The target is the protein component of bacterial ribonuclease P, the enzyme that trims the 5′ ends of precursor tRNAs. The site spans a sheet of strands and the helices and loops around it, with both hydrophobic and positively charged side chains on display.

Target sequence: MHNLKTDSDFSFKKENRIKSKNAFQIVYKTGRSVVDSMSVMYVLANDEKNIKIGFAVGKKMGNAVVRNRVKRLMREVFRHRRSELKDSIHIIWVARKKLIAADIYTYDRIFMRLAKRAGILK

The starting design is an 89-residue minibinder: MSEEEREAFREAIRRALEIDGALLLLVFRAVLVQLLLGDPDEEFEFEFEDEGGEEVAKIAERFAREVISEMSPEERAELREALRENLSQ

Structure prediction before any mutation:
């Protein structure tokens, strides 16, 4: 089901309106990002009563075993902390190189620190 | 890109907006940061709990690359600085 916010705030209604200026507007008007040395968190409000999250890892950061471990640990932290988050949000959590070898306790601390800075804790 | 490919891509964007426009925009932003402030040769592997998320993310990533490819060096420099300012906040 489409979201009325996305229709009203973007120049997608005409074929030729996606330009560099629209990219600037998207950067300034769509959510926020919080960064530290180990990961980046992007958040955007939505109008659904849920929390949607995506986990991202760069393909150059390791082989499939390494990348799957990173995504699994990120997913485990999210599942553990979900009840402490506001609803009606989309989240993208992106691993940076320093996070790759960290233990799950570090993943948890970083997630919660970024979530607090992003303003998405209950 | 042929005109047929261009039209198919526009339809993909329209479909991604219908599936999850908020996700499309959020991934678009994340990829811009990677392309302009990070390693432009890096590709993200995304995992979502909801169905359709990976399809939307692939469309968003291609969209971000297409937008950047059409920018002048001056426009890319301006966008890079804007992204730095947003990330430092």
């Amino acid at each position: 089901m489409h979201n009325l916010k996305t229709d009203s705030d973007f120049s997608f209604k005409k074929e030729n309106r996606i330009k560099s200026k629209n990219a600037f507007q998207i950067v300034y008007k769509t959510g926020r990002s919080v960064v530290d040395s180990m990961s980046v968190m992007y958040v955007l409000a939505n109008d659904e009563k849920n929390i949607k999250i995506g986990f991202a890892v760069g393909k150059k950061m390791g082989n499939a075993v390494v990348r799957n471990r990173v995504k699994r640990l990120m997913r485990e932290v999210f599942r553990h902390r979900r009840s402490e988050l506001k609803d009606s949000i989309h989240i993208i959590w992106v691993a940076r190189k320093k996070l790759i070898a960290a233990d799950i306790y570090t993943y948890d601390r970083i997630f919660m620190r970024l979530a607090k800075r992003a303003g998405i804790l209950k | 890109m042929s005109e047929e490919e261009r039209e198919a891509f526009r339809e993909a964007i329209r479909r991604a907006l219908e599936i999850d426009g908020a996700l499309l925009l959020l991934v678009f932003r994340a990829v811009l940061v990677q392309l302009l402030l990070g390693d432009p040769d890096e590709e993200f592997e995304f995992e979502f709990e909801d169905e359709g998320g990976e399809e939307v993310a692939k469309i968003a990533e291609r969209f971000a690359r297409e937008v950047i490819s059409e920018m002048s060096p001056e426009e890319r420099a301006e966008l890079r600085e804007a992204l730095r300012e947003n990330l430092s906040q």

Every structure and outcome here is computed, and no binding has been measured. Each trial modifies the current lead, initially the starting design, and is compared with it.

Q: What happens when the binder takes on R10L and E42K?

A: R10, in the first helix, has no steady contact with the target. E42, in a loop, rests against target G58 and K60 and hydrogen-bonds to the backbone of K59 and K60. Predicted affinity is far lower, and both substitutions are dropped. Neither new residue holds a contact, and binder D39 loses its salt bridge to target K60. A lysine is plausibly repelled by this basic patch, though R10L could share the blame.

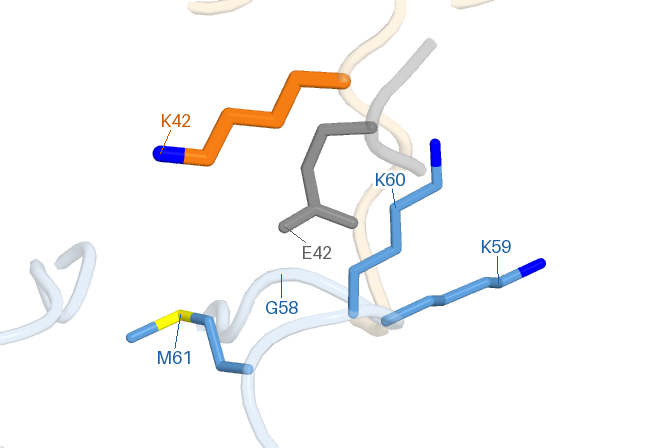
E42K beside target G58, K59, K60 and M61, with the old side chain in gray, the new one in orange and target residues in blue. The close-ups each come from a single predicted structure, whose polar contacts are dashed; some don't hold up in repeat predictions, and the text doesn't count them.

Q: How do D41N and E45D affect the design?

A: Binder D41 only grazes target K60. E45, on the binder's strand, pairs with the backbone of target V57, touches K59 and forms salt bridges with R67 and K71. Predicted binding is essentially unchanged, so the starting design stays. N41 remains peripheral, while D45 preserves the pairing and the salt bridges. The shorter acid seems able to do the same job.

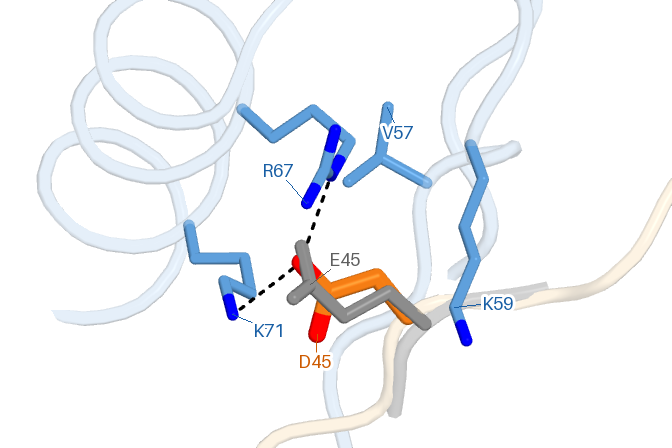
E45D with target V57, K59, R67 and K71.

Q: What if E45D is paired with A82L?

A: Binder E45 again starts out bridging target R67 and K71, while A82, in the fourth helix, sits against target F24 and Y28. This design ranks better and becomes the current lead, carrying both substitutions forward. D45 keeps the salt bridges, and L82 adds target V27 to its contacts. Since E45D made little difference alongside D41N, fuller hydrophobic packing by leucine is the likelier explanation, although A82L is not tested alone.

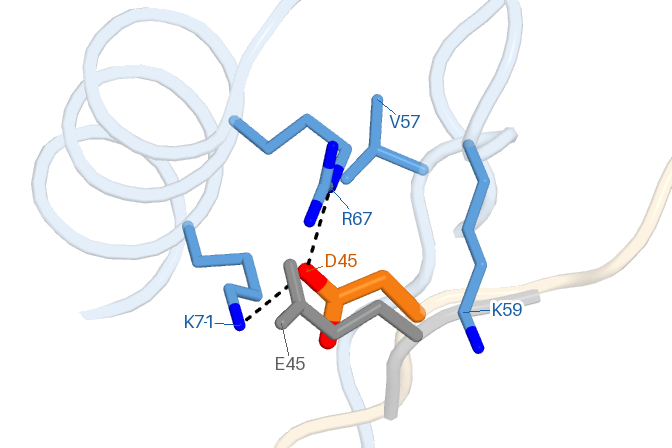
E45D among target V57, K59, R67 and K71.

Q: What do A22R and V33S do in the binder's second helix?

A: A22 lies against target H90, and V33 against target Y42. Predicted affinity is higher, and both substitutions join the current lead. R22 reaches along target L44 and N46, hydrogen-bonds to the backbone of A45 and forms a salt bridge with D47. S33 still touches target Y42, which gains a hydrogen bond from binder Q34. Arginine's reach may help, as may the room left by serine, but their contributions cannot be separated.

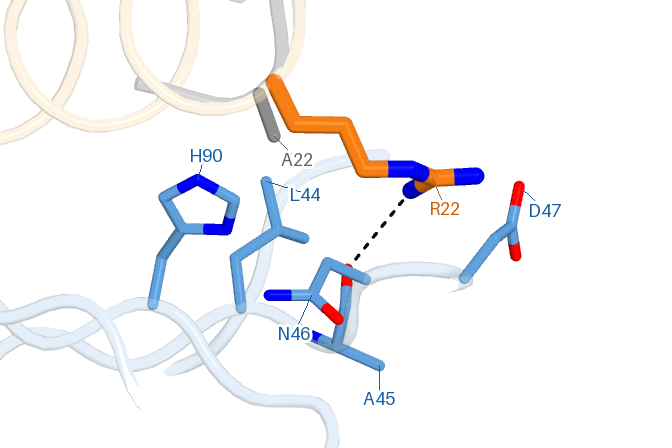
A22R with target L44, A45, N46, D47 and H90.

Q: How does the binder respond to L25E and V56I?

A: L25, in the second helix, contacts target I26. V56, in the third, makes no lasting target contact. The calculation has no real preference, and the current lead stands. E25 still touches target I26 and adds a salt bridge to K29, while I56 stays out of the interface. Binder R22 loses its hydrogen bond to target A45, so gains and losses may cancel.

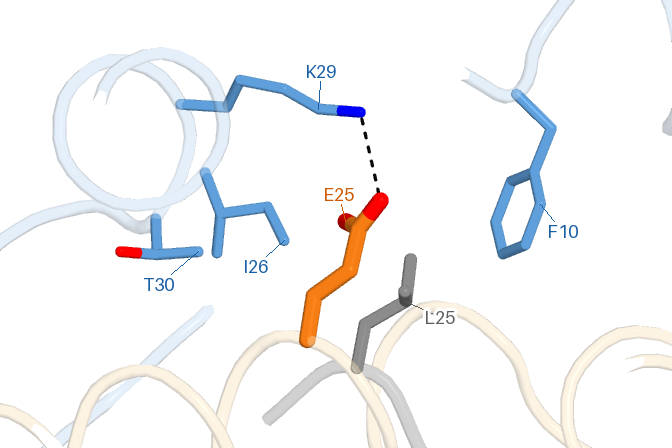
L25E near target F10, I26, K29 and T30.

Q: What comes of two tyrosines, E70Y and Q89Y?

A: Binder E70, in the third helix, forms a salt bridge with target K19, and the terminal Q89 leans on target R32. The design ranks about the same and is not kept. Y70 meets target F12 and N16, while Y89 contacts V35 and makes a backbone hydrogen bond to R117. These new contacts may simply offset the lost ones.

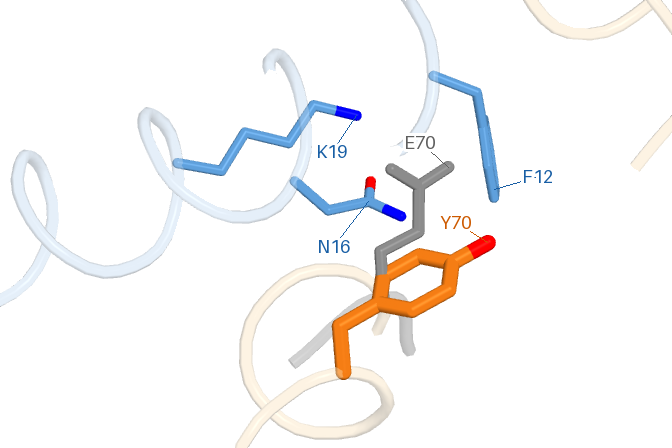
E70Y with target F12, N16 and K19.

Q: And if E70Y comes with L25Y?

A: The residues replaced are binder L25, against target I26, and E70, paired with target K19. Predicted binding holds about level, leaving the current lead in place. Y25 retains target I26 and reaches L4 and D7, but Y70 now only brushes I18. The salt bridge to K19 looks dispensable, and position 25 appears to accept quite different side chains.

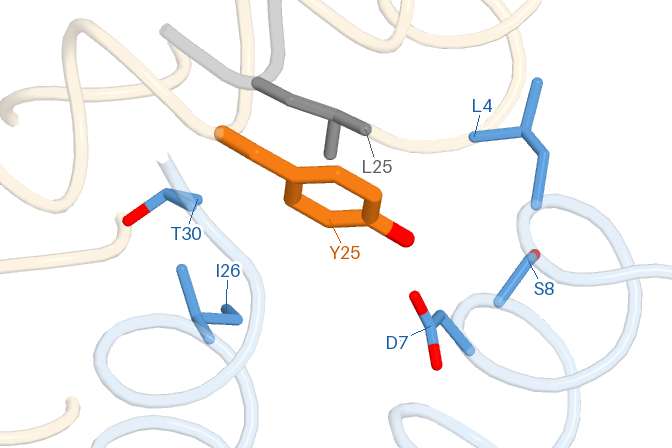
L25Y with target L4, D7, S8, I26 and T30.

Q: What is the effect of A30V with N86F?

A: Binder A30, in the second helix, faces target Y42. N86, in the fourth, makes only glancing contact with target V27 and S33. The pair is disfavored by the calculation and discarded. V30 touches target I92 as well as Y42, and F86 finds Y28. However, binder L26 loses target V43 and I91, and binder L25 loses I26. Extra bulk at either position may shift the second helix out of its fit.

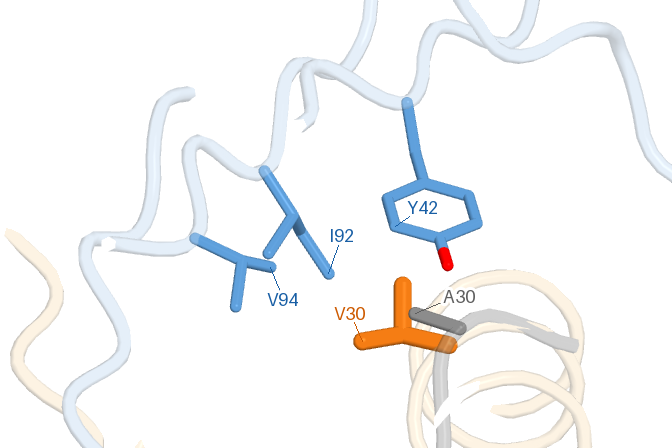
A30V against target Y42, I92 and V94.

Q: Where do D20S and S33I take the design?

A: D20, in the loop before the binder's second helix, forms a salt bridge with target K52 and a hydrogen bond with H90. Binder S33 touches target Y42. Predicted binding is reduced, so neither is retained. S20 hardly reaches target H90 and has no charge to offer K52, and binder R22 loses its bridge to target D47. I33 still contacts target Y42. The loss of polar anchors could explain the result, as could crowding by isoleucine, which would fit the earlier gain with V33S.

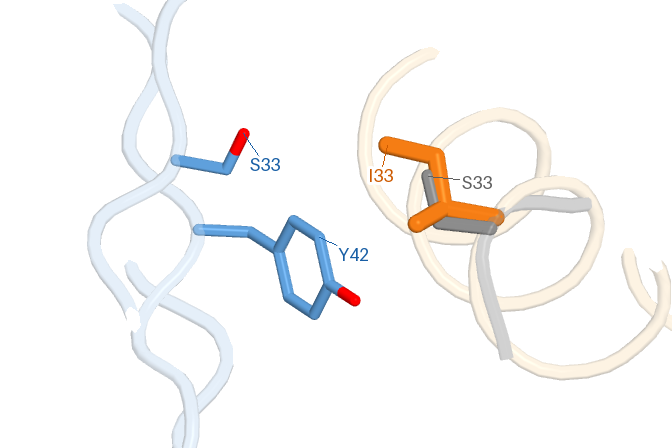
Binder substitution S33I with target S33 and Y42.

Q: What follows from F46M and L79V?

A: F46, on the binder's strand, covers target A56, and L79, in the fourth helix, contacts target F24. There is little change in predicted affinity, and the current lead remains. M46 still covers target A56, whereas V79 only skims A23 and V27. An aromatic ring seems unnecessary at 46, and position 79 apparently tolerates looser packing.

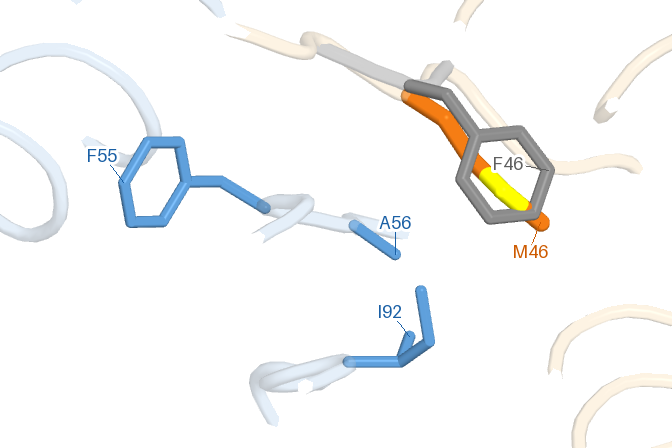
F46M with target F55, A56 and I92.

Q: How do L26R and E43K play out?

A: Binder L26 nestles among target Y42, V43, L44, H90, I91 and I92. Binder E43 makes both a backbone hydrogen bond and a salt bridge with target K59. The design ranks far worse and is set aside. R26 hydrogen-bonds to target H90 and the A45 backbone but gives up Y42, V43, I91 and I92, and binder D20 loses its bridge to target K52. K43 keeps the backbone bond without the salt bridge. Either a charge in a largely hydrophobic patch or a lysine facing a lysine could be costly.

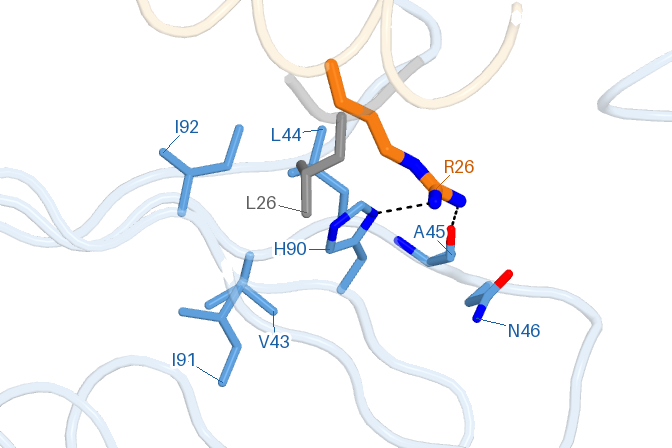
L26R with target V43, L44, A45, N46, H90, I91 and I92.

Q: What about Q34M and L87S?

A: Q34, in the binder's second helix, hydrogen-bonds to target Y42 and touches V94. L87, in the fourth, contacts target V35. Predicted binding is about unchanged, and the pair is not adopted. M34 keeps target V94 but loses the hydrogen bond. S87 bonds to target S33, as do the backbones of binder N86 and S88. The binder's tail may be compensating, or the bond to Y42 may matter little.

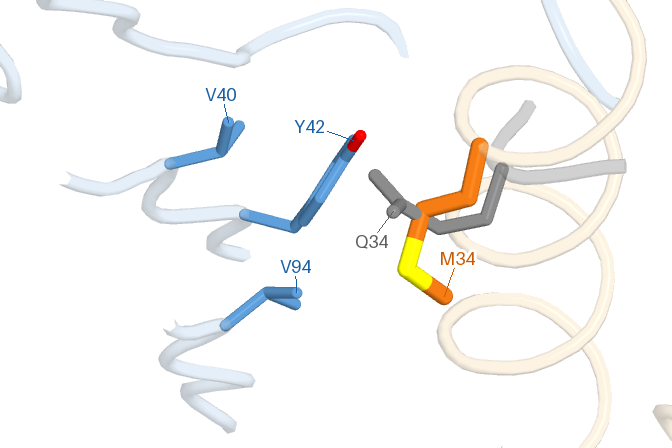
Q34M with target V40, Y42 and V94.

Q: What do D41Y and Q89Y bring?

A: Binder D41 is just within reach of target K60, and Q89 rests on target R32. The ranking hardly moves, so the current lead is retained. Y41 is as marginal as the aspartate, while Y89 settles on target V35 and binder S88 adds backbone bonds to target S33 and V35. Both positions look permissive, in keeping with the earlier trials there.

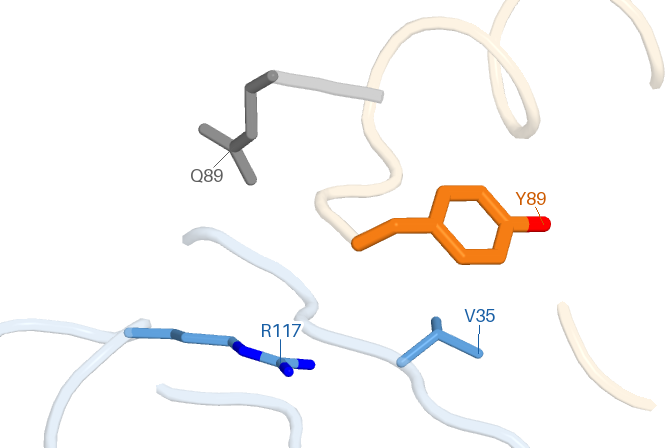
Q89Y with target V35 and R117, the old binder overlaid on the new pose.

Q: How does the design fare with L26W and E47M?

A: Binder L26 occupies the patch around target Y42, L44 and I92. E47, on the binder's strand, pairs with the backbone of target F55, touches K71 and forms a salt bridge with R75. Predicted affinity is lower, and both are dropped. W26 spreads to target T30 and G31 and hydrogen-bonds to the Y42 backbone, but binder D20 and L23 lose contacts with target H90, and binder V27 loses I92. M47 keeps the pairing without the salt bridge. Tryptophan may be too large for its neighbors to stay seated, and the missing charge may also count.

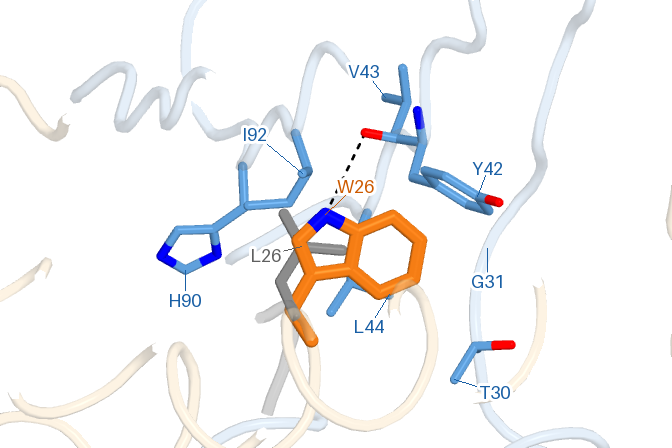
L26W with target T30, G31, Y42, V43, L44, H90 and I92.

Q: What results from E43P and L83Y?

A: Binder E43 holds target K59 through both backbone and side chain, and L83, in the fourth helix, lies on target V27. The calculation strongly disfavors this design, and the current lead stays. P43 keeps the backbone bond but, like K43, loses the salt bridge. Y83 moves to target Y28, while binder F28 loses target A23 and I26. Both steep drops involving position 43 suggest that its charge matters, though each comes with another potentially disruptive substitution.

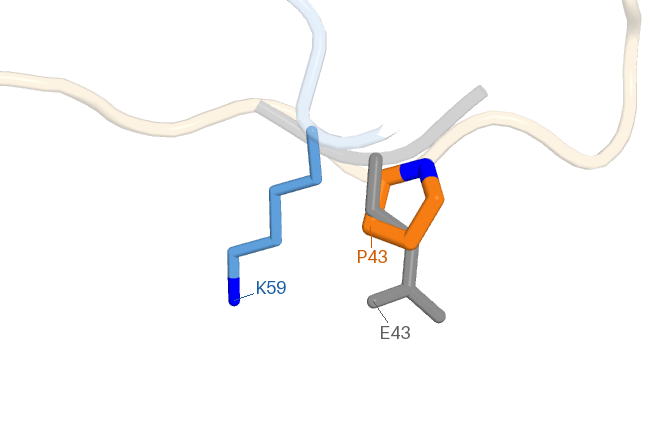
E43P beside target K59.

Q: What happens with R22H and E49Q?

A: Binder R22 contacts target L44, A45 and N46 and forms a salt bridge with D47. E49, in a binder loop, forms one with target R79. The design ranks about level with the current lead and does not replace it. H22 lies against target L4, L44, N46 and H90, while Q49 only brushes I53, R75 and F78. Neither salt bridge appears essential, and packing at position 22 may count as much as charge.

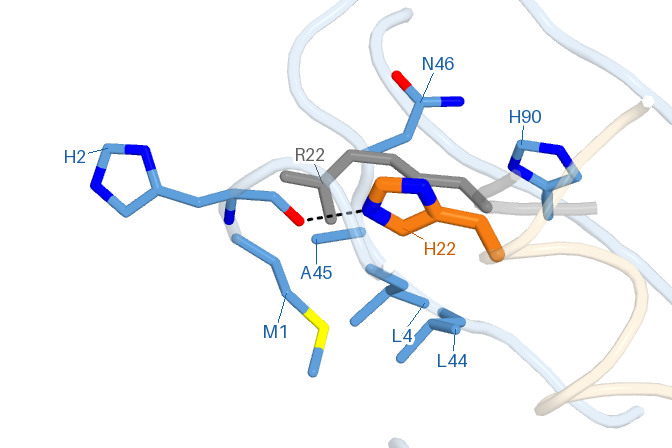
R22H with target M1, H2, L4, L44, A45, N46 and H90.

The best design overall comes from the fourth trial and carries A22R, V33S, E45D and A82L. It ranks better than the start and has a confidently predicted interface.

Final sequence: MSEEEREAFREAIRRALEIDGRLLLLVFRAVLSQLLLGDPDEEFDFEFEDEGGEEVAKIAERFAREVISEMSPEERAELRELLRENLSQ

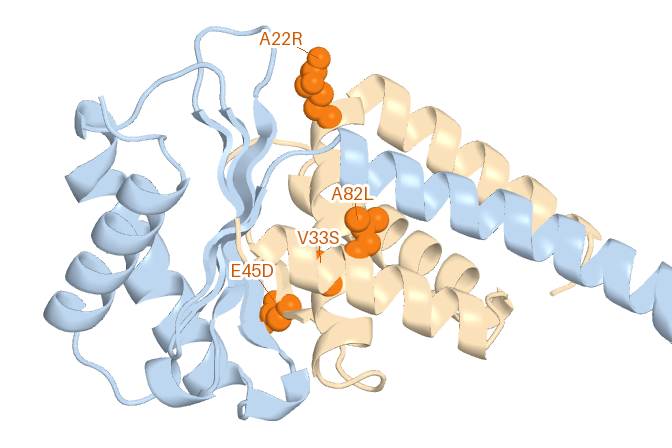
The whole final complex, with the target in pale blue, the binder in pale orange and side chains that differ from the start as orange spheres.

So what does this target want? Because the substitutions come in pairs, preferences at single positions are inferences. On the target's sheet, the predictions favor a snug helix, with leucine at binder position 26, small residues at 30 and 33, and a side chain at 22 long enough to reach target L44 and N46. Just before that helix, they favor an aspartate at 20 for target K52 and H90.

They also favor an acidic loop and strand, with glutamates at binder positions 42, 43 and 47 and either acid at 45, facing target K59, K60, R67, K71 and R75. Against target F24, V27 and Y28, the preferred design places leucines at binder positions 82 and 83. Binder positions 25, 41, 70 and 89 look tolerant. The predictions argue against reversing or removing the charges at 42, 43 and 47, putting charge or extra bulk at 26, and crowding target Y42.